Mutations at a nanobody interface with a phage antirepressor

The nanobody covered a patch of helices and adjoining loop residues, rich in tyrosine and arginine, on a KilAC domain-containing phage antirepressor protein from Pseudomonas. All structures and outcomes were computed, by comparing predicted interfaces, and none was measured.

Target sequence: MNRTIDQAAELLRQPPQQFRNRLKALGVLTKDSQLESRYEGSGYLFTRTKHYMNRGLGREVPYHVVMITERGIAYLAERLDIPYKEEAA

Starting nanobody: QVQLQESGGGLVQPGGSLRLSCAASGSIISKFEMGWYRQPPGKQREWVATIFRSGIINYADSVKGRFAISRDNAKNTVYLQMNDLKPEDTAVYYCNAERGISSSWGQGTQVTVSS

In silico complex, binder last:
């Protein structure tokens, strides 16, 4: 199951803003909370494009969401020294 | 606390090959995310390749298929094999080691690709 950064923070019982800041400090996220290019294609994290309707523009506008894989959760927990045990499927 | 020393740079013709080495001391490389970066003349440093502790490898699009990162834990050394070199590959190449929020850099080795 792939998760957003906020969903990953919730799973790991970490405050969401603190979790984002720690990912920035690790060099996983840029200052603008985008995924660092070296993690694209890593199997740990990826960028998903989503859309919302912008009523001021009258059209759909794309935005990018960083997603974290199951392997990515375990990887980040290890790097951050957060206790985590992946449940077997 | 890990110290990194790059070597293997030099002058090479377009289409040629070089192998860069990054010798580590003070700690073992298996504890780190290891990578190569480069700084072309007059430009900012850019990412080239990473080998994660897990063994997963990733490359910048500009070098895929031409460069290969590898590591030899017994020699505590990371390599960058560079093939089919182009003038735009001219840069100072830096080895990087990350653990937690800490990042360590070598001093760099110059690679010049010129006819």
């Amino acid at each position: 199951m792939n998760r957003t950064i906020d969903q990953a923070a919730e799973l790991l019982r970490q405050p969401p803003q603190q979790f984002r800041n720690r990912l920035k400090a690790l060099g996983v996220l840029t200052k603008d909370s985008q995924l660092e290019s070296r993690y694209e294609g890593s199997g740990y994290l990826f960028t998903r494009t989503k859309h919302y309707m912008n009523r001021g523009l009258g059209r759909e506008v794309p935005y990018h969401v960083v997603m974290i894989t199951e392997r990515g959760i375990a990887y980040l927990a290890e790097r951050l020294d957060i206790p985590y045990k992946e449940e077997a499927a | 606390q890990v110290q990194l020393q790059e070597s293997g740079g030099g002058l090479v013709q377009p289409g040629g090959s070089l192998r860069l080495s990054c010798a580590a001391s003070g700690s073992i490389i298996s504890k780190f995310e290891m990578g190569w970066y480069r700084q072309p003349p007059g430009k900012q440093r850019e990412w080239v390749a990473t080998i994660f502790r897990s063994g997963i490898i990733n490359y910048a699009d500009s070098v895929k298929g031409r460069f290969a990162i590898s590591r030899d834990n017994a020699k505590n050394t990371v390599y960058l094999q560079m093939n089919d070199l182009k003038p735009e590959d001219t840069a100072v190449y830096y080895c990087n080691a990350e653990r937690g929020i800490s990042s360590s850099w070598g001093q760099g080795t110059q690679v010049t690709v010129s006819s």

Residues were numbered sequentially along each chain, not by an antibody scheme. Each step mutated the baseline, the best nanobody up to that point, and was compared with it. Mutations were carried forward only where stated.

Step 1. E33I+T50R+F52W+E98Q altered all the CDRs. Binder E33 had hydrogen-bonded to target Y75, T50 had grazed target R38, F52 had rested against target Y39, S42 and Y44, and E98 had formed salt bridges with target R38 and R79. The variant was predicted to bind far more weakly, and could not be placed reliably. Removing acids and adding an arginine opposite a basic surface probably hurt, although no mutation was isolated.

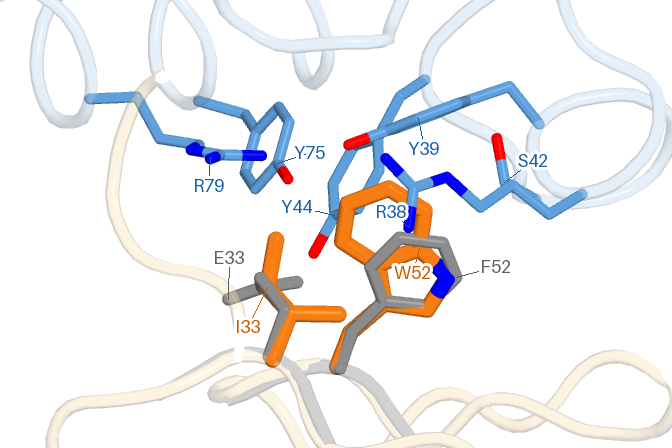
F52W and E33I overlaid on the baseline pose, with old side chains gray, new ones orange and target residues, including Y39, Y44 and Y75, blue. Only one of the repeated predictions is pictured each time, with dashes for its possible hydrogen bonds; the text follows the consensus of the predictions, so the two can differ.

Step 2. R53D+N58Q+E98Y+I101F changed CDR2 and CDR3. Binder R53 had sat near the similarly charged target R79, and N58 had hydrogen-bonded to the target backbone at R38 and E40. E98 had supplied its salt bridges, while I101 had touched target A25 and L26. Predicted binding was much weaker, with no dependable complex. Loss of the E98 charge was one plausible cause among several.

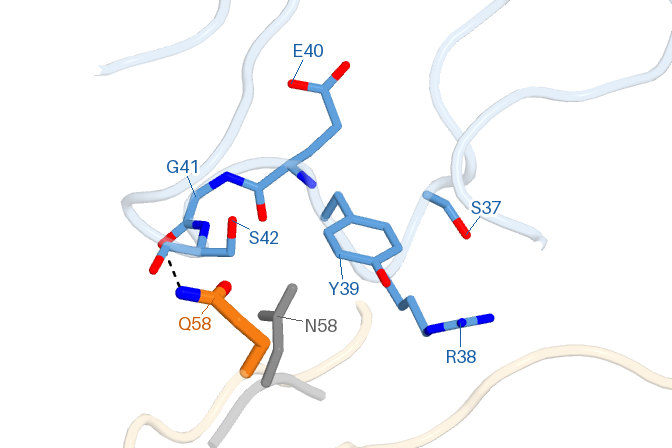
N58Q beside target R38, E40 and G41.

Step 3. N58D alone replaced the CDR2 amide that bonded to the target backbone at R38 and E40. This variant was predicted to bind far more weakly, and its position was uncertain. Aspartate matches asparagine in size, but its side chain cannot donate a hydrogen bond, and its charge may have been unwelcome near backbone carbonyls and target E40.

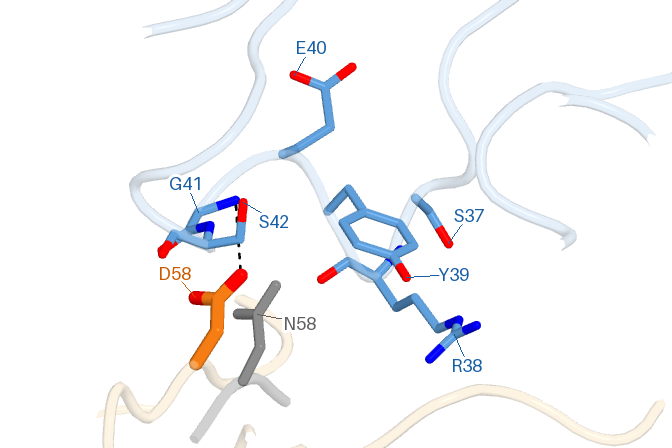
N58D with target residues S37 to S42.

Step 4. F52V substituted a small branched side chain for the CDR2 ring lying against target Y39, S42 and Y44. Much weaker binding was predicted, without a trustworthy pose. Valine was probably too short to span the surface that the ring had covered.

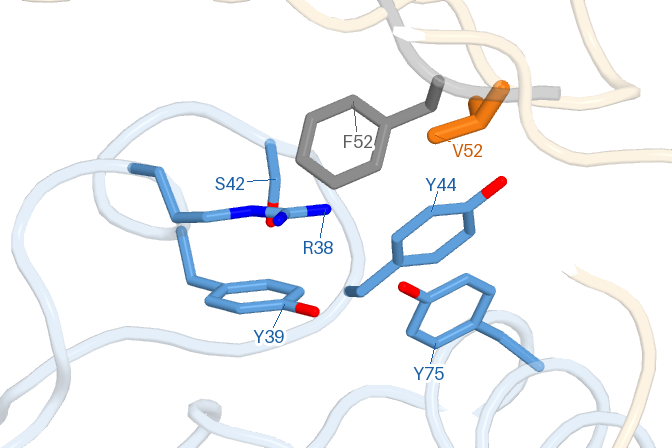
F52V near target Y39, S42 and Y44.

Step 5. F52A+N58D+E98T+I101V affected the binder's contacts with the target tyrosines Y39 and Y44, the backbone at R38 and E40, the arginines R38 and R79, and the A25 and L26 patch, respectively. The combination was predicted to bind far more weakly and found no convincing placement. N58D had been damaging enough alone, so little could be learned about the others.

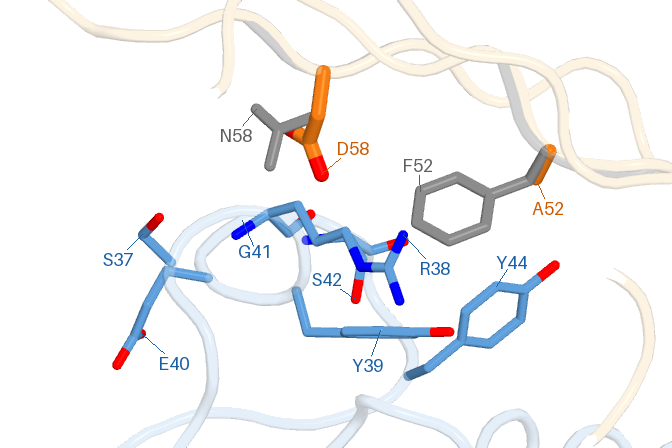
N58D and F52A overlaid on the baseline pose, near target R38, Y39, E40 and Y44.

Step 6. N58H put an imidazole in place of the amide bonded to the target backbone at R38 and E40. The prediction was for much weaker binding, with the arrangement of the chains unresolved. Histidine can donate a hydrogen bond, but its rigid ring may not have presented the donor at a suitable angle.

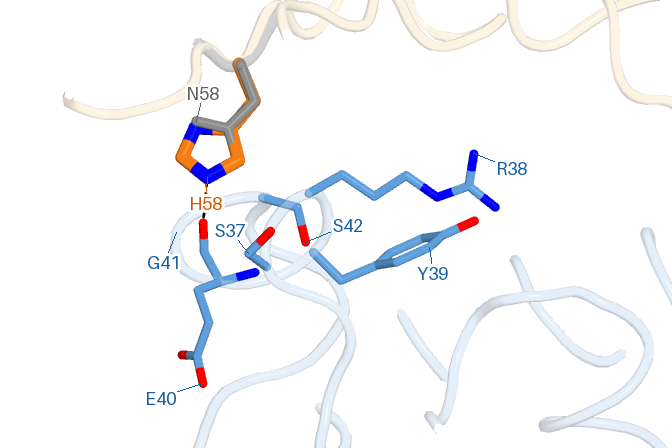
N58H alongside target R38, E40 and S42.

Step 7. T50Y enlarged a CDR2 residue that had only brushed target R38. The variant was predicted to bind about as tightly as the baseline. The tyrosine lay against R38, while binder framework residue Y37 lost its hydrogen bond to that arginine. The gain and loss may have cancelled, and T50 was retained.

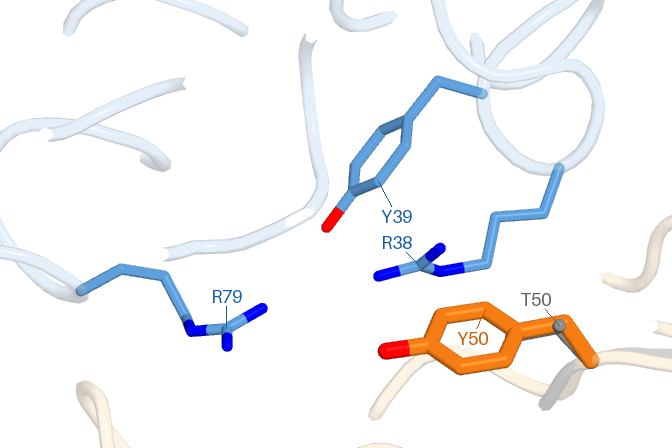
T50Y with target R38, Y39 and R79.

Step 8. F52I+S54T+I56V+R99Y mainly reshaped CDR2. Binder F52 had covered target Y39, S42 and Y44, S54 had hydrogen-bonded to Y44, and I56 had touched S42 and Y44. R99, in CDR3, had made no persistent contact. Binding was predicted to be far weaker, and no reliable complex emerged. Given F52V, loss of the ring was the likeliest cause, although it was not separated from the rest.

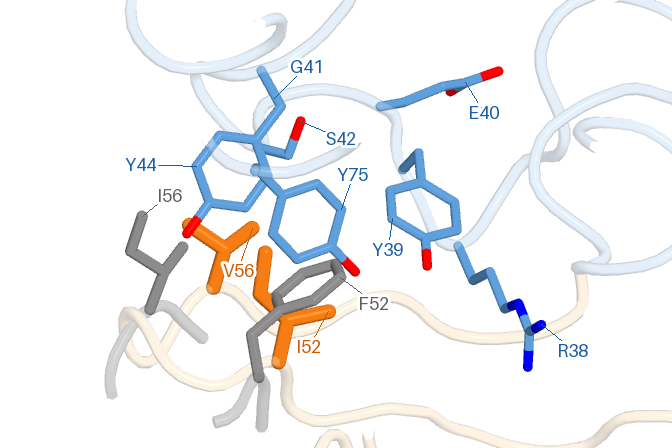
F52I and I56V facing target Y39, S42 and Y44.

Step 9. R53K exchanged one basic side chain for another in CDR2, where the arginine had lain close to the positive charge of target R79. The variant was predicted to bind more tightly and became the baseline. K53 formed a salt bridge with target E78, although binder E33 lost its hydrogen bond to target Y75. The smaller charged tip of lysine apparently traded a repulsion for an attraction.

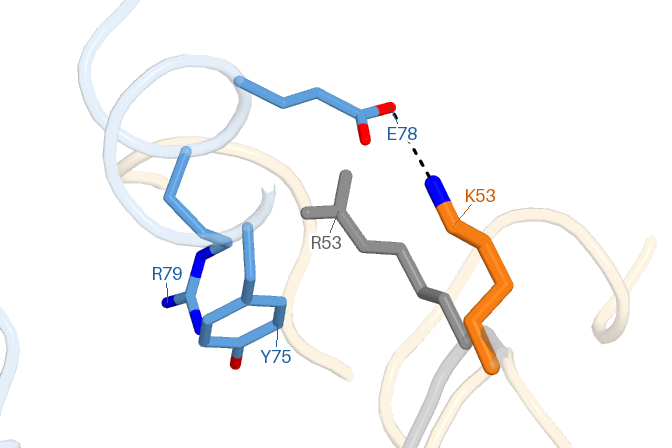
R53K near target Y75, E78 and R79.

Step 10. F52W, now alone, enlarged the ring that contacted target Y39, S42 and Y44. It was predicted to bind far more weakly. Tryptophan touched the same residues, but binder S54 lost its hydrogen bond to target Y44, and binder I101 lost target L26 while gaining L80. The larger ring may have nudged the nanobody out of position, though these shifts only partly explained so large a loss.

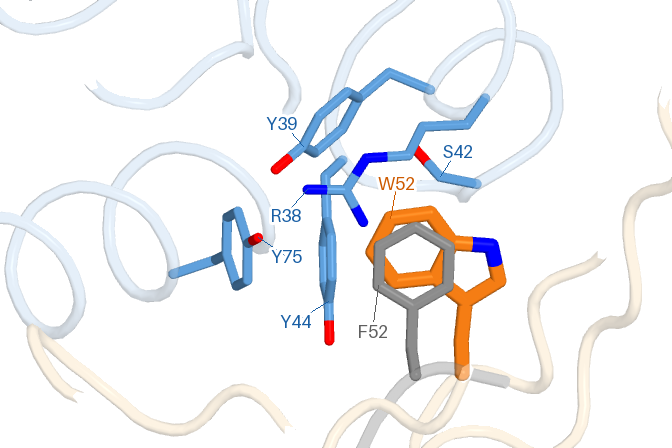
F52W among target Y39, S42, Y44 and Y75.

Step 11. N58R introduced a long, basic side chain where asparagine bonded to the target backbone at R38 and E40. Predicted binding was essentially unchanged, so N58 stayed. Arginine kept the E40 backbone bond and lay along target E40 and G41, but the R38 bond disappeared, as did that between binder S54 and target Y44. The position evidently had room for a flexible donor, whose gains seemed to balance its losses.

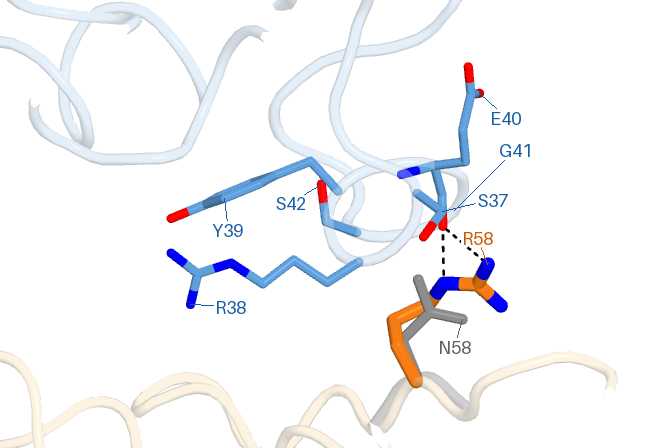
N58R next to target R38, E40 and G41.

Step 12. N58T placed a short hydroxyl-bearing residue at the same site, again replacing the amide bonded to target R38 and E40. Tighter binding was predicted, and the mutation entered the baseline. T58 kept only the backbone bond to R38 but also touched target S42, and binder F52 gained contact with target Y75. A compact donor with a methyl group may have let CDR2 sit more snugly.

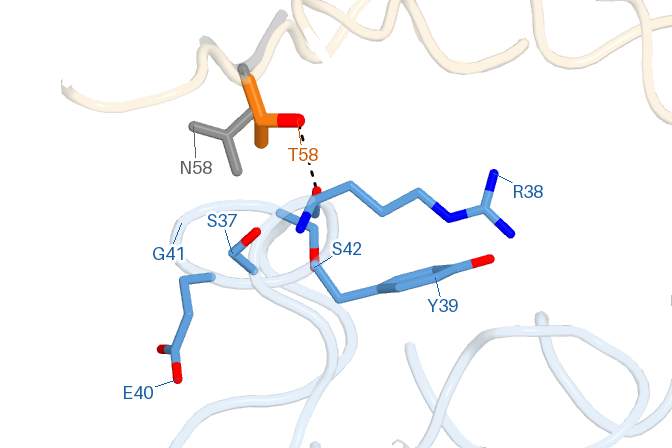
N58T with target R38, E40 and S42.

Step 13. I56V shortened a CDR2 side chain that by then touched only target S42. The variant was predicted to bind neither more tightly nor more weakly, and was not adopted. Valine preserved the S42 contact, suggesting that the extra carbon of isoleucine contributed little.

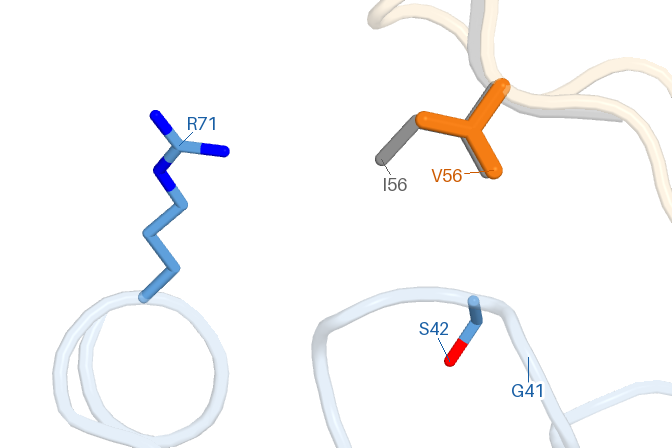
I56V near target G41, S42 and R71.

Step 14. I29V trimmed a CDR1 residue that had no regular contact with the target. Predicted binding stayed much the same, as did the baseline. Valine also remained clear of the target, consistent with a conservative change outside the interface.

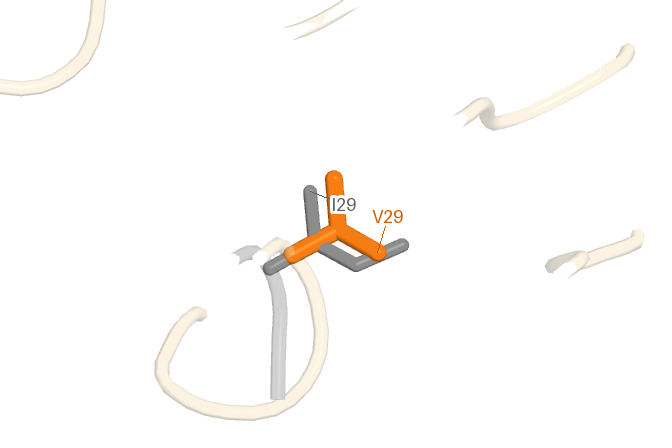
I29V, with no target residue close enough to be drawn.

Step 15. F52R put a positive charge in place of the ring now contacting target Y39, S42, Y44 and Y75. The nanobody was predicted to bind much more weakly and could not be positioned with confidence. A flexible, charged side chain was probably a poor fit for a tyrosine-lined site flanked by target arginines.

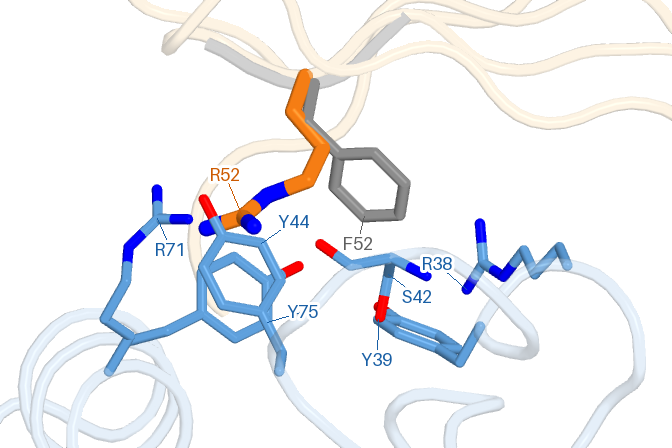
F52R overlaid on the baseline pose, near target Y39, Y44, R71 and Y75.

Step 16. I28S+M34F+S54D+I56V spanned CDR1 and CDR2. Binder I28 and M34 had made no lasting target contact, S54 had hydrogen-bonded to target Y44, and I56 had touched target S42. The set was predicted to bind more tightly and was carried forward whole. D54 kept the Y44 bond and added a salt bridge with target R71, and V56 still touched S42. Binder S28 and F34 stayed off the target, while binder Y37 lost its bond to target R38. The new salt bridge was a plausible source of the gain, since I56V alone had been neutral, but S54D was not isolated and the CDR1 mutations may have acted indirectly.

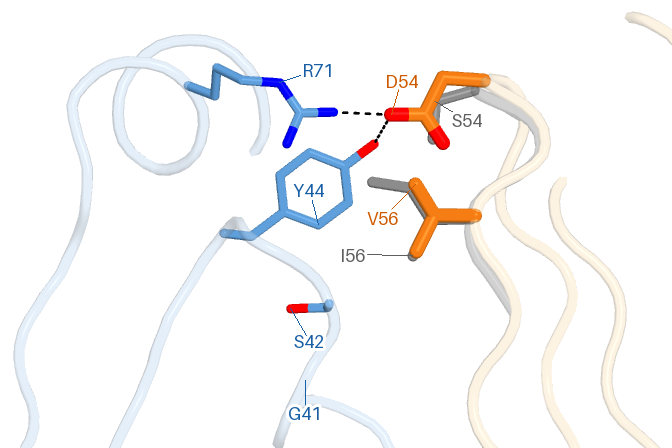
I56V and S54D beside target S42, Y44 and R71.

Step 17. F52M offered a flexible hydrophobic chain in place of the ring against target Y39, S42, Y44 and Y75. Weaker binding was predicted, though the drop was smaller than for the other replacements at this position. Methionine reached Y39 and Y44 but not S42 or Y75, and binder Y37 regained its hydrogen bond to target R38. The narrower side chain seemed to fill only part of the site.

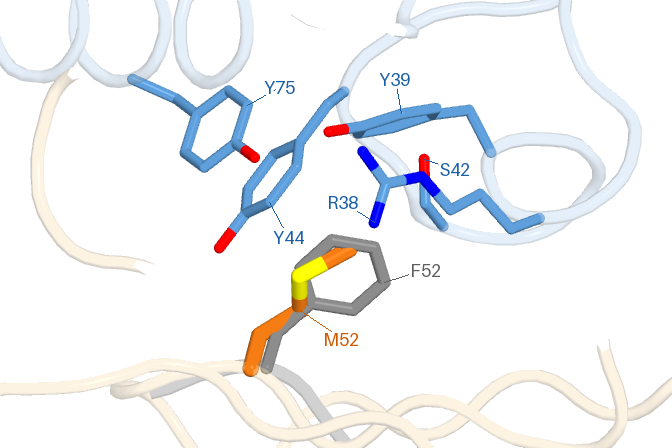
M52 and the F52 it replaced, with target Y39, S42, Y44 and Y75.

Step 18. F52L+K53L+E98L+I101G replaced the binder's central ring, its salt bridges to target E78 and R79, and its contact with target L26. This variant was predicted to bind far more weakly, with no credible pose. So many interactions were removed together that the loss could not be assigned to any one.

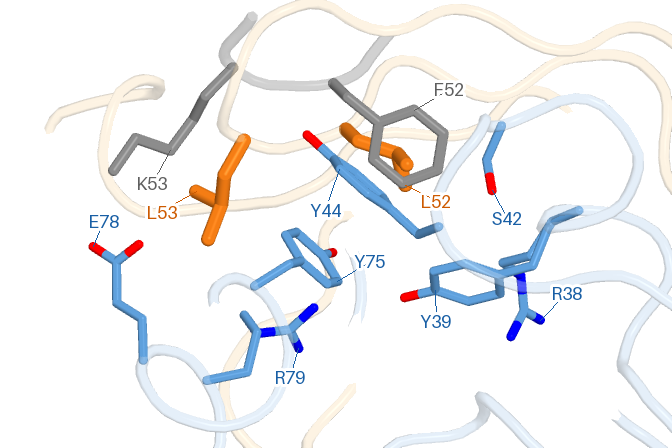
F52L and K53L near target Y39, Y44, Y75, E78 and R79.

The best design was the baseline from step 16, carrying I28S+M34F+R53K+S54D+I56V+N58T. It was predicted to bind far more tightly than the starting nanobody, with a confidently modelled interface.

Final nanobody: QVQLQESGGGLVQPGGSLRLSCAASGSSISKFEFGWYRQPPGKQREWVATIFKDGVITYADSVKGRFAISRDNAKNTVYLQMNDLKPEDTAVYYCNAERGISSSWGQGTQVTVSS

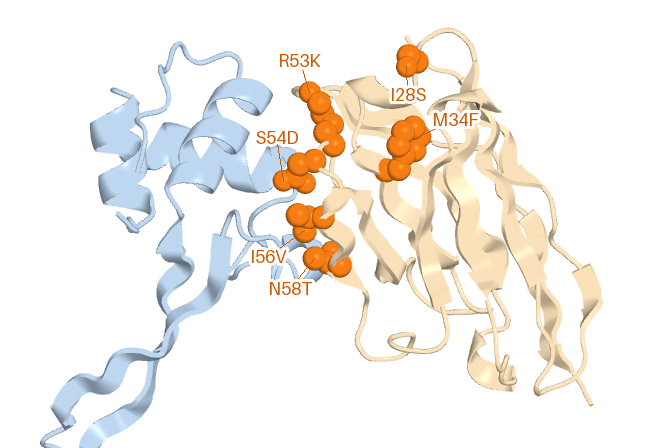
The final complex, with the target pale blue, the binder pale orange and side chains that differ from the start as orange spheres.

For this target, the predictions favored a phenylalanine at binder position 52, against target Y39, S42, Y44 and Y75; smaller, larger and charged substitutes all fared worse. Around it they favored matched charges: K53 opposite target E78, D54 bridging to target R71 while bonding to Y44, and E33 and E98 facing target R79, with E33 also bonded to target Y75. The evidence for those acids came from contacts and combined mutations only. Position 58 did best with threonine, a small hydrogen-bonding residue against the target backbone at R38, and valine sufficed at 56. Framework W47 against target S37 and R38, the G100 backbone bonded to target R79, and I101 on target L26 completed the interface, though none was tested alone. The predictions argued against replacing F52, against aspartate or histidine at 58, against arginine at 53 beside target R79 and, less certainly, against removing the charge at 98.